Mutations in a nanobody designed against a BolA/IbaG family protein

The starting design is a 119-residue nanobody that sits with its CDR3 against the strands of a BolA/IbaG family iron-sulfur metabolism protein from the PVC group.

Target: MLQEIKNKIEAAVPGSAAYILDPMNDGQHLQALVVCAAFEGMPVFKQQQMVMAAIKDIFQTVHALGLKTFTPSKWQEVKNQYVN

Starting design: QVKLQESGGGLVQPGESLTLSCAVSVRLSGKYLLGWYRQAPGKQREMVASINSGGGTRYLDSVKGRFTVSRDNTKNTVKLQMNSLKPEDTAIYYCNALLYKYGLFEPYWGQGTQVTVSS

Backbone model:
Amino acid sequence: MLQEIKNKIEAAVPGSAAYILDPMNDGQHLQALVVCAAFEGMPVFKQQQMVMAAIKDIFQTVHALGLKTFTPSKWQEVKNQYVN
Amino acid sequence: QVKLQESGGGLVQPGESLTLSCAVSVRLSGKYLLGWYRQAPGKQREMVASINSGGGTRYLDSVKGRFTVSRDNTKNTVKLQMNSLKPEDTAIYYCNALLYKYGLFEPYWGQGTQVTVSS
Repeated sequence: MLQEIKNKIEAAVPGSAAYILDPMNDGQHLQALVVCAAFEGMPVFKQQQMVMAAIKDIFQTVHALGLKTFTPSKWQEVKNQYVN
Repeated sequence: QVKLQESGGGLVQPGESLTLSCAVSVRLSGKYLLGWYRQAPGKQREMVASINSGGGTRYLDSVKGRFTVSRDNTKNTVKLQMNSLKPEDTAIYYCNALLYKYGLFEPYWGQGTQVTVSS
């Protein structure tokens, strides 16, 4: 499931890297962190619309998926806060 | 404003024990993941132990059987009991929280506490 979500995002948003977190280990309360250079200069709501369009069908099987989008430069500032 | 405050670090001999504690400045309710990370000089930061709001735990393989993570929701603390300490456990230990609010897990980090195991 997590790898499937990652793959869908990366296929739909070329050049992106997606990281999917499951802190409850329940497959139902997930968070996607999506990094893409194409987000540079783009308002956050547009960035999120792009990703949401790619994964809207996942909500038929997942209760909650939170989404954060980042430029590569912003990701470098914050990545140590999220991933090991 | 969420703050994490570590305590309990220090200098010990091989084979000794320490208990690290982390106070979280907000009431822990709902969904969360609490954890301990460490970073030795010249090394990448690594997860040591974690416990989620459902009580599920995870451990770094090299500390299994020696370290125990636990929480006390009435005191908003997470603890790391470190037994049988070895020189390779020397590092700065950081408390971390992912707190679920408004559909997102938000990360928070403490400032770290030094643990030194000498020979």

Numbering is sequential along each chain and follows no antibody scheme. All structures and changes in binding described here are computed, and none is measured.

In CDR3, binder L104 rests on target G66 and K68, and binder E106 forms a salt bridge with K68. Binder F105 covers target P23, M24, H29 and Q31 and makes a backbone hydrogen bond to Q31. Binder L33 and L98 also meet P23, while binder K31 lies against M24 and H29. Binder P107 contacts target Q81 and Y82, and framework R45 and W109 hydrogen-bond to the backbone of target N80 and Q81, respectively. Each mutant is built from and compared with the reference, the best design up to that point. Mutations always refer to the binder.

L104M + P107L has a predicted affinity far below that of the reference. The mutant has no reliable pose. Methionine is more flexible than the leucine that lay on target G66 and K68, and losing the proline beside target Q81 and Y82 may loosen CDR3.

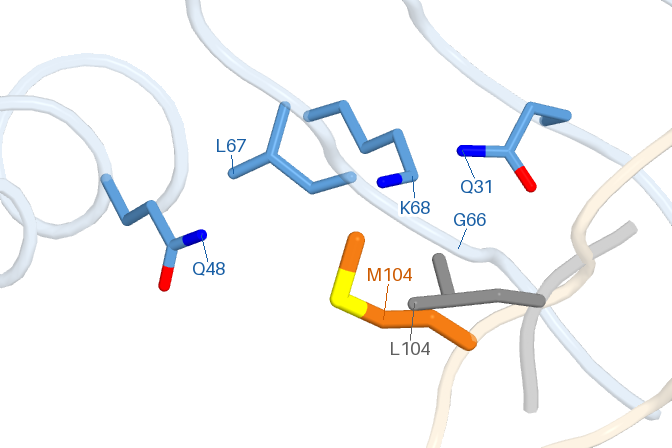
L104M near target G66 and K68, with the old side chain gray, the new one orange and target residues blue. In every panel, a dashed line is a polar contact in that particular model; only those that persist from model to model count as bonds in the text.

With N52S + S53L, the binder likely ranks far below the reference. Both CDR2 residues only graze target M24, with N52 also near target P23, and the mutant cannot be placed with confidence. Such slight contacts do not explain the loss.

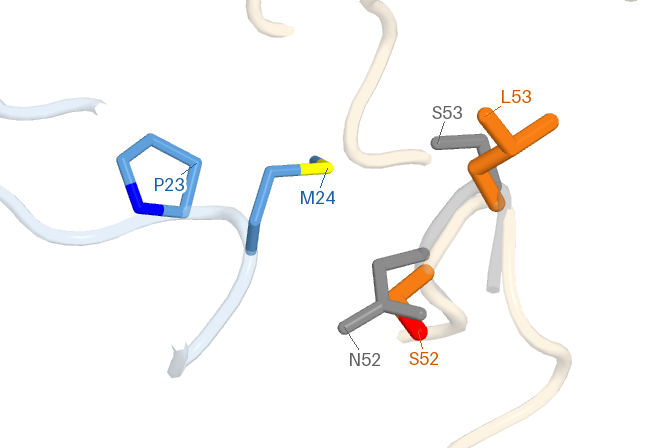
N52S + S53L near target P23 and M24, overlaid on the reference pose.

For G54V + L104F, the prediction is an improvement in affinity. Valine gives CDR2 a contact with target M24 that glycine lacked. F104 keeps target G66 and K68 and extends to target Q31, L33, L67 and Y82, although binder F105 loses target H29. The broad ring plausibly covers the strand surface left open by glycine better than leucine does, but either mutation may contribute. This mutant becomes the reference.

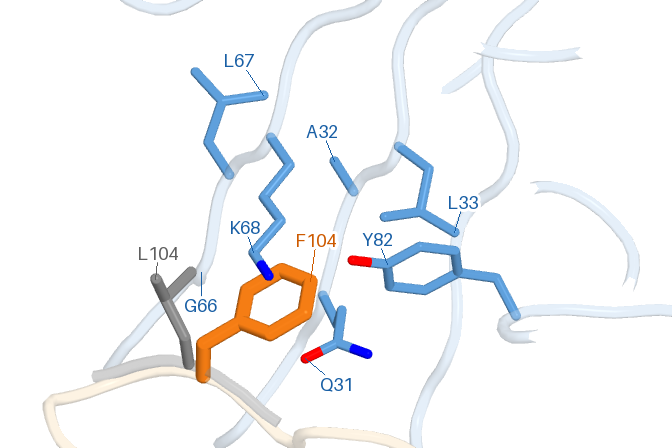
L104F among target Q31, L33, G66, L67, K68 and Y82.

N52Y + F105K counts as a heavy loss for predicted binding. No dependable pose emerges. In the reference, binder N52 lies against target M24 and hydrogen-bonds to its backbone, an arrangement tyrosine may be too large to keep. Lysine puts a charge where the F105 ring covered target P23 and Q31.

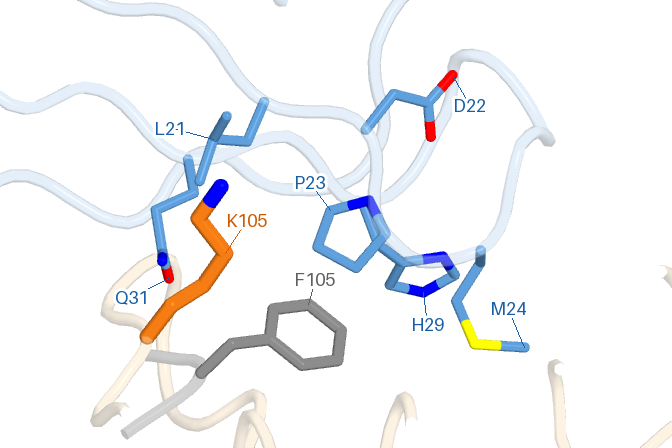
F105K near target P23, M24, H29 and Q31, overlaid on the reference pose.

Predicted affinity falls sharply for V54L + E106A. The mutant's placement is uncertain. Alanine cannot keep the salt bridge to target K68, a plausible cost, while leucine adds bulk against target M24.

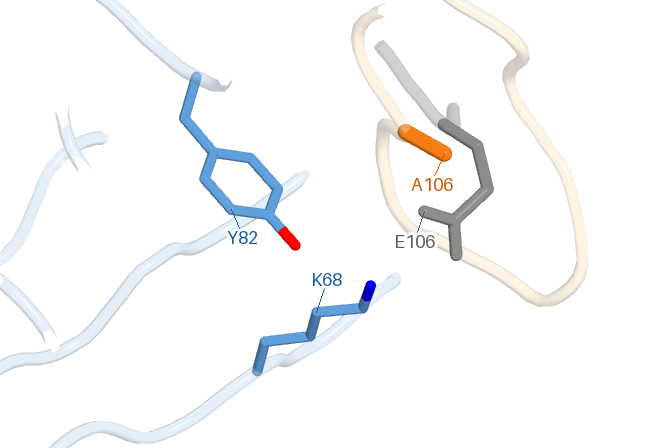
E106A near target K68 and Y82, overlaid on the reference pose.

With F105I + P107I, the binder is expected to rank well below the reference. No pose is convincing. Isoleucine replaces both the flat ring on target P23 and Q31 and the rigid proline on target Q81 and Y82, so hydrophobicity alone appears insufficient for this pair of positions.

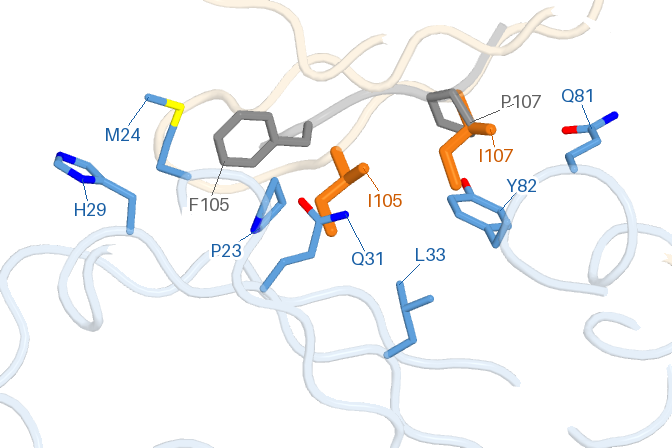
F105I + P107I near target P23, Q31, Q81 and Y82, overlaid on the reference pose.

For V54F + F104L, the computed result is a steep decline in affinity. The pose is unresolved. Position 104 gives up the ring that reached from target Q31 to Y82. Leucine there does support a pose in the starting design, which suggests that a bulky F54 beside target M24 adds a problem of its own.

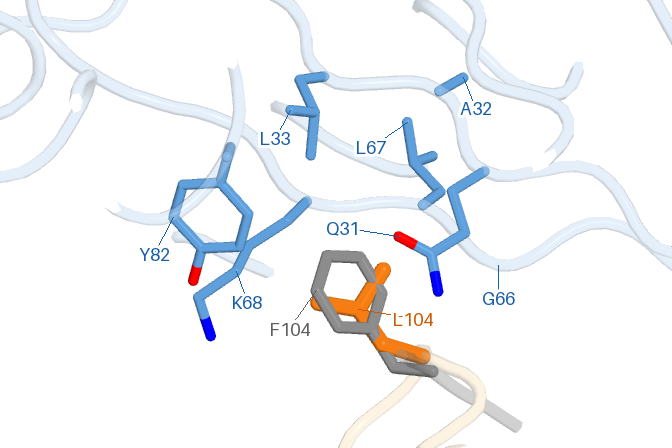
F104L near target Q31, L33, G66, K68 and Y82.

L33T + F104L is strongly unfavorable for predicted binding. The binder shifts, and its R58 loses a hydrogen bond to target N25. L104 retains target Q31, G66 and K68 but no longer reaches target L33, L67 or Y82. In CDR1, T33 trades nonpolar contact with target P23 for a hydrogen bond to its backbone, which apparently does not offset the losses.

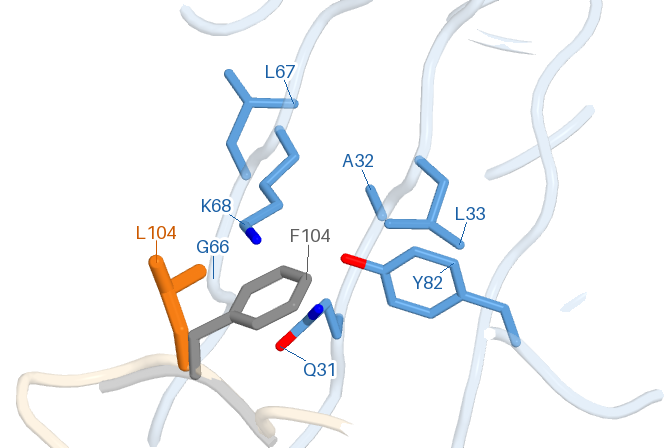
F104L with target Q31, L33, G66, L67, K68 and Y82.

Modelled affinity is greatly diminished by Y100F + F104Y. The mutant has no trustworthy pose. One hydroxyl is removed from a CDR3 residue that just brushes target H29 and A64, and another is added to the ring lying on target G66 and L67. Burying that new polar group may be costly.

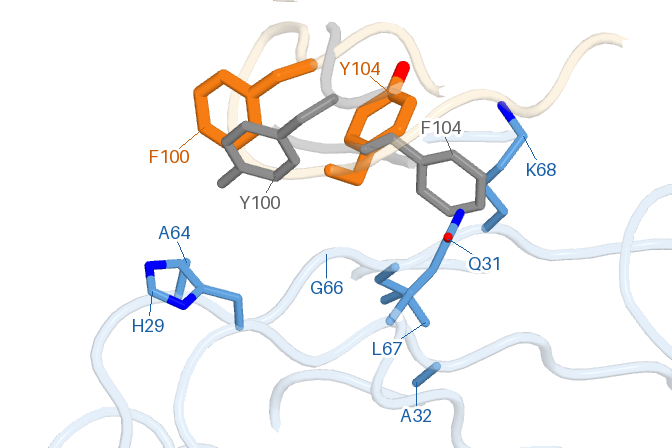
Y100F + F104Y near target H29, Q31, A64, G66 and K68.

With N52G + R58I, the binder likely falls far behind the reference. Its position on the target is uncertain. Neither new residue can make the side-chain hydrogen bonds that plausibly hold CDR2 in place, from binder N52 to the target M24 backbone and from binder R58 to target N25.

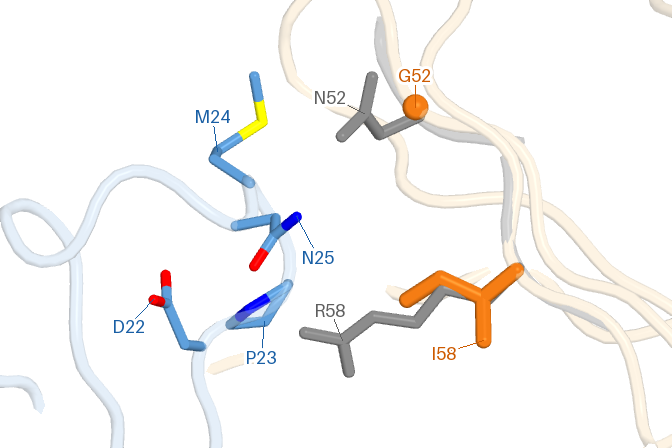
N52G + R58I near target P23, M24 and N25, overlaid on the reference pose.

The prediction for L98I + Y100M is a large drop in affinity. No reliable pose is found. Isoleucine branches closer to the backbone than leucine and may fit target P23 less well. The slight contact of binder Y100 with target H29 and A64 says little about the role of methionine.

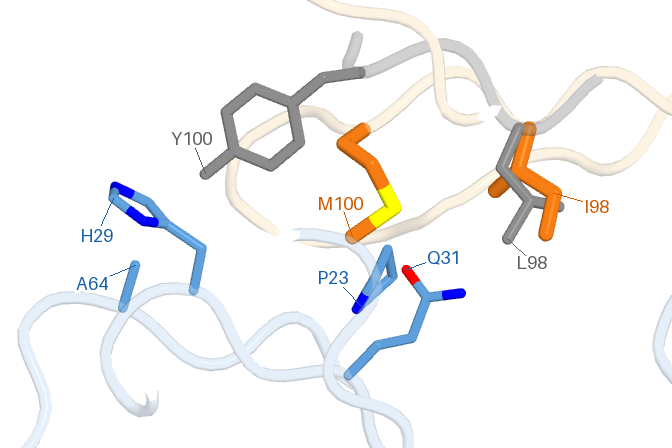
L98I + Y100M near target P23, H29 and A64, overlaid on the reference pose.

R58F + P107R amounts to a major setback for predicted binding. The mutant does not settle into a credible pose. Phenylalanine cannot hydrogen-bond to target N25, and a long, charged arginine replaces the compact proline against target Q81 and Y82.

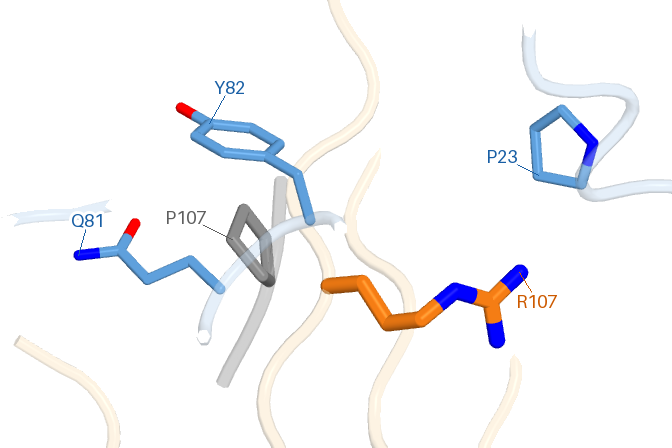
P107R near target P23, Q81 and Y82.

Computed affinity is much reduced for R58G + P107M. The pose is again in doubt. Glycine removes the side chain that reached target N25, and methionine, though nonpolar, lacks the backbone constraint of proline beside target Q81 and Y82. Either could account for the loss.

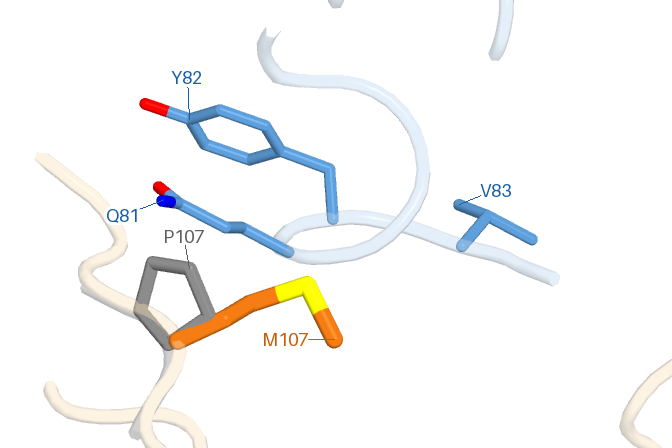
P107M near target Q81, Y82 and V83, overlaid on the reference pose.

With G103H + F105L, the binder is predicted to rank far beneath the reference. It cannot be positioned reliably. Binder G103 only skims target G66, but glycine may permit a CDR3 turn that histidine disfavors. Leucine offers target P23 and Q31 less flat surface than phenylalanine.

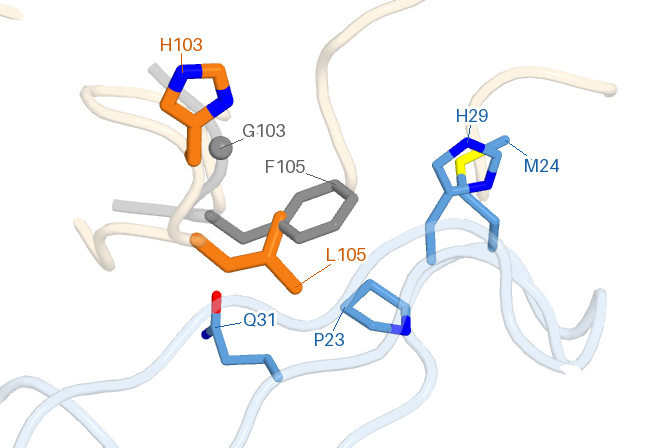
G103H + F105L near target P23, M24, H29 and Q31, overlaid on the reference pose.

For Y32V + V54T, the computed result is a gain in affinity. CDR1 position 32 grazes target M24 before and after, and threonine touches M24 more lightly than valine did. The new contacts lie elsewhere: binder Y37 and L98 meet target V83, and binder R45 hydrogen-bonds to the backbone of target Y82. The mutated residues' own contacts do not explain the gain, which may reflect slightly better seating. This mutant becomes the reference.

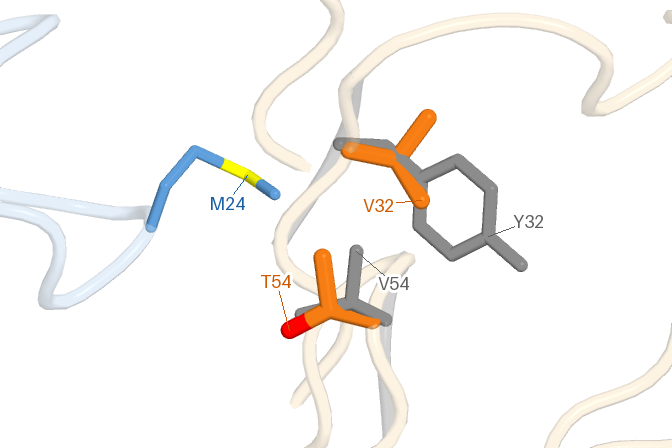
Y32V + V54T beside target M24.

R58S + Y100N is a substantial loss for predicted binding. No dependable pose results. Serine is polar but probably too short to reach target N25 as arginine does, and asparagine removes the aromatic ring near target H29 and A64.

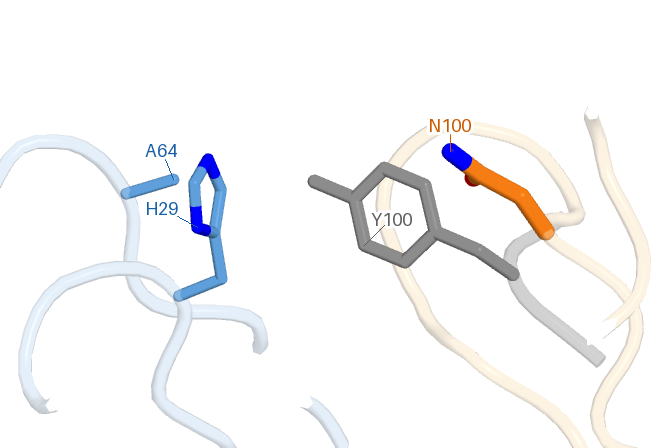
Y100N near target H29 and A64.

Predicted affinity declines steeply for K31N + T54L. The shorter N31 loses the contact of lysine with target M24 and H29, and L54 makes no lasting contact. The binder shifts, gaining hydrogen bonds from its R45 to target N84 and the V83 backbone, and from its E106 to target Y82. However, binder L33 leaves target P23, binder Y37 leaves target V83, and R45 releases the Y82 backbone. The added polar contacts seem a poor exchange for the lost packing.

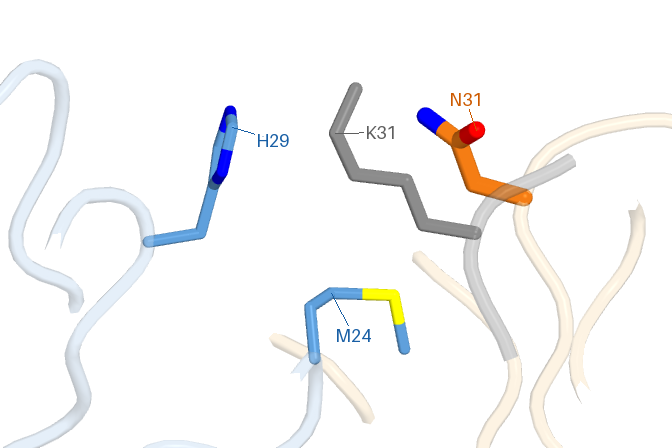
K31N near target M24 and H29.

With Y100G + F105S, the binder likely ranks much lower than the reference. Its pose is undetermined. Two CDR3 rings disappear, and serine is too small to cover target P23, M24, H29 and Q31 as F105 does in this reference.

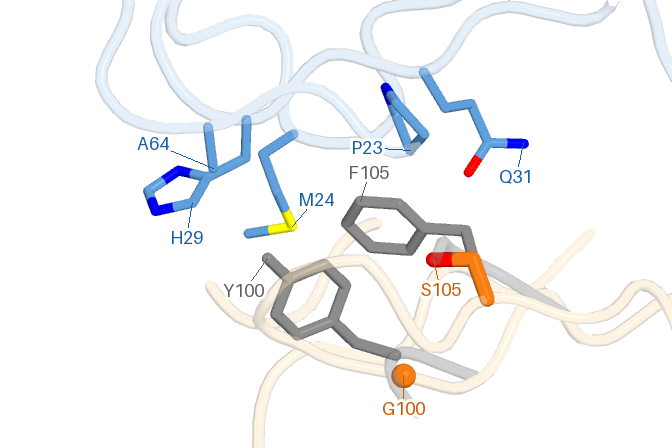
Y100G + F105S near target P23, M24, H29, Q31 and A64, overlaid on the reference pose.

For Y100N + F105I, the prediction is a severe decline in affinity. No pose is reliable. The ring near target H29 and A64 is lost, and isoleucine, though hydrophobic, probably cannot reproduce the flat contact of binder F105 across target P23 and Q31.

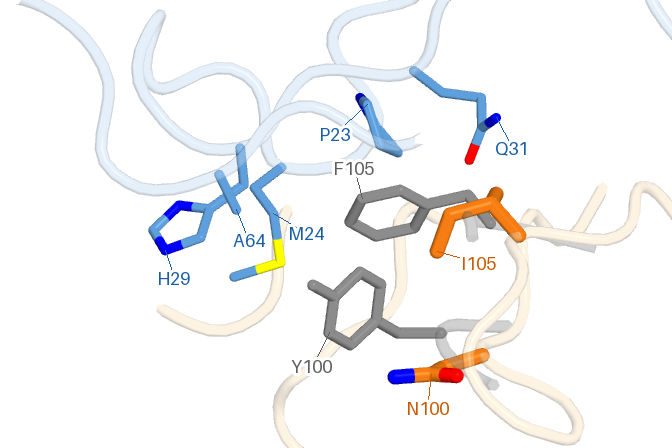
Y100N + F105I near target P23, M24, H29, Q31 and A64.

The best design overall carries Y32V + G54T + L104F relative to the start. It has a confidently modelled interface and is predicted to bind far better than the starting design.

Final design: QVKLQESGGGLVQPGESLTLSCAVSVRLSGKVLLGWYRQAPGKQREMVASINSTGGTRYLDSVKGRFTVSRDNTKNTVKLQMNSLKPEDTAIYYCNALLYKYGFFEPYWGQGTQVTVSS

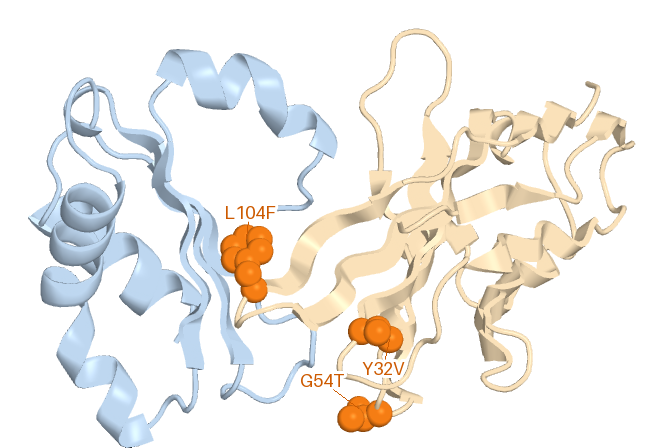
The final complex, with the target pale blue, the binder pale orange and side chains that differ from the start as orange spheres.

Because every mutant carries paired mutations, preferences at single positions remain inferences. The predictions favor a CDR3 with phenylalanine at 104, on the target strands around G66, and at 105, across target P23, M24, H29 and Q31. They also favor an acidic residue at binder 106 opposite target K68 and proline at 107 against target Q81 and Y82. Around the target's P23–N25 loop, the favored binder has leucines at 33 and 98 and the long side chain of K31 for packing, with N52 and R58 for hydrogen bonds. Valine at 32 and a small branched residue at 54, threonine in the best design, suit the edge of this site. Framework Y37, R45 and W109 complete the interface along target N80–V83.

The predictions disfavor mutants that replace either phenylalanine or the proline, put leucine or phenylalanine at 54, or give up the salt bridge or the CDR2 hydrogen bonds. Binder Y100 and G103 are also best kept despite their slight contacts, since every mutant that alters either has much weaker predicted binding.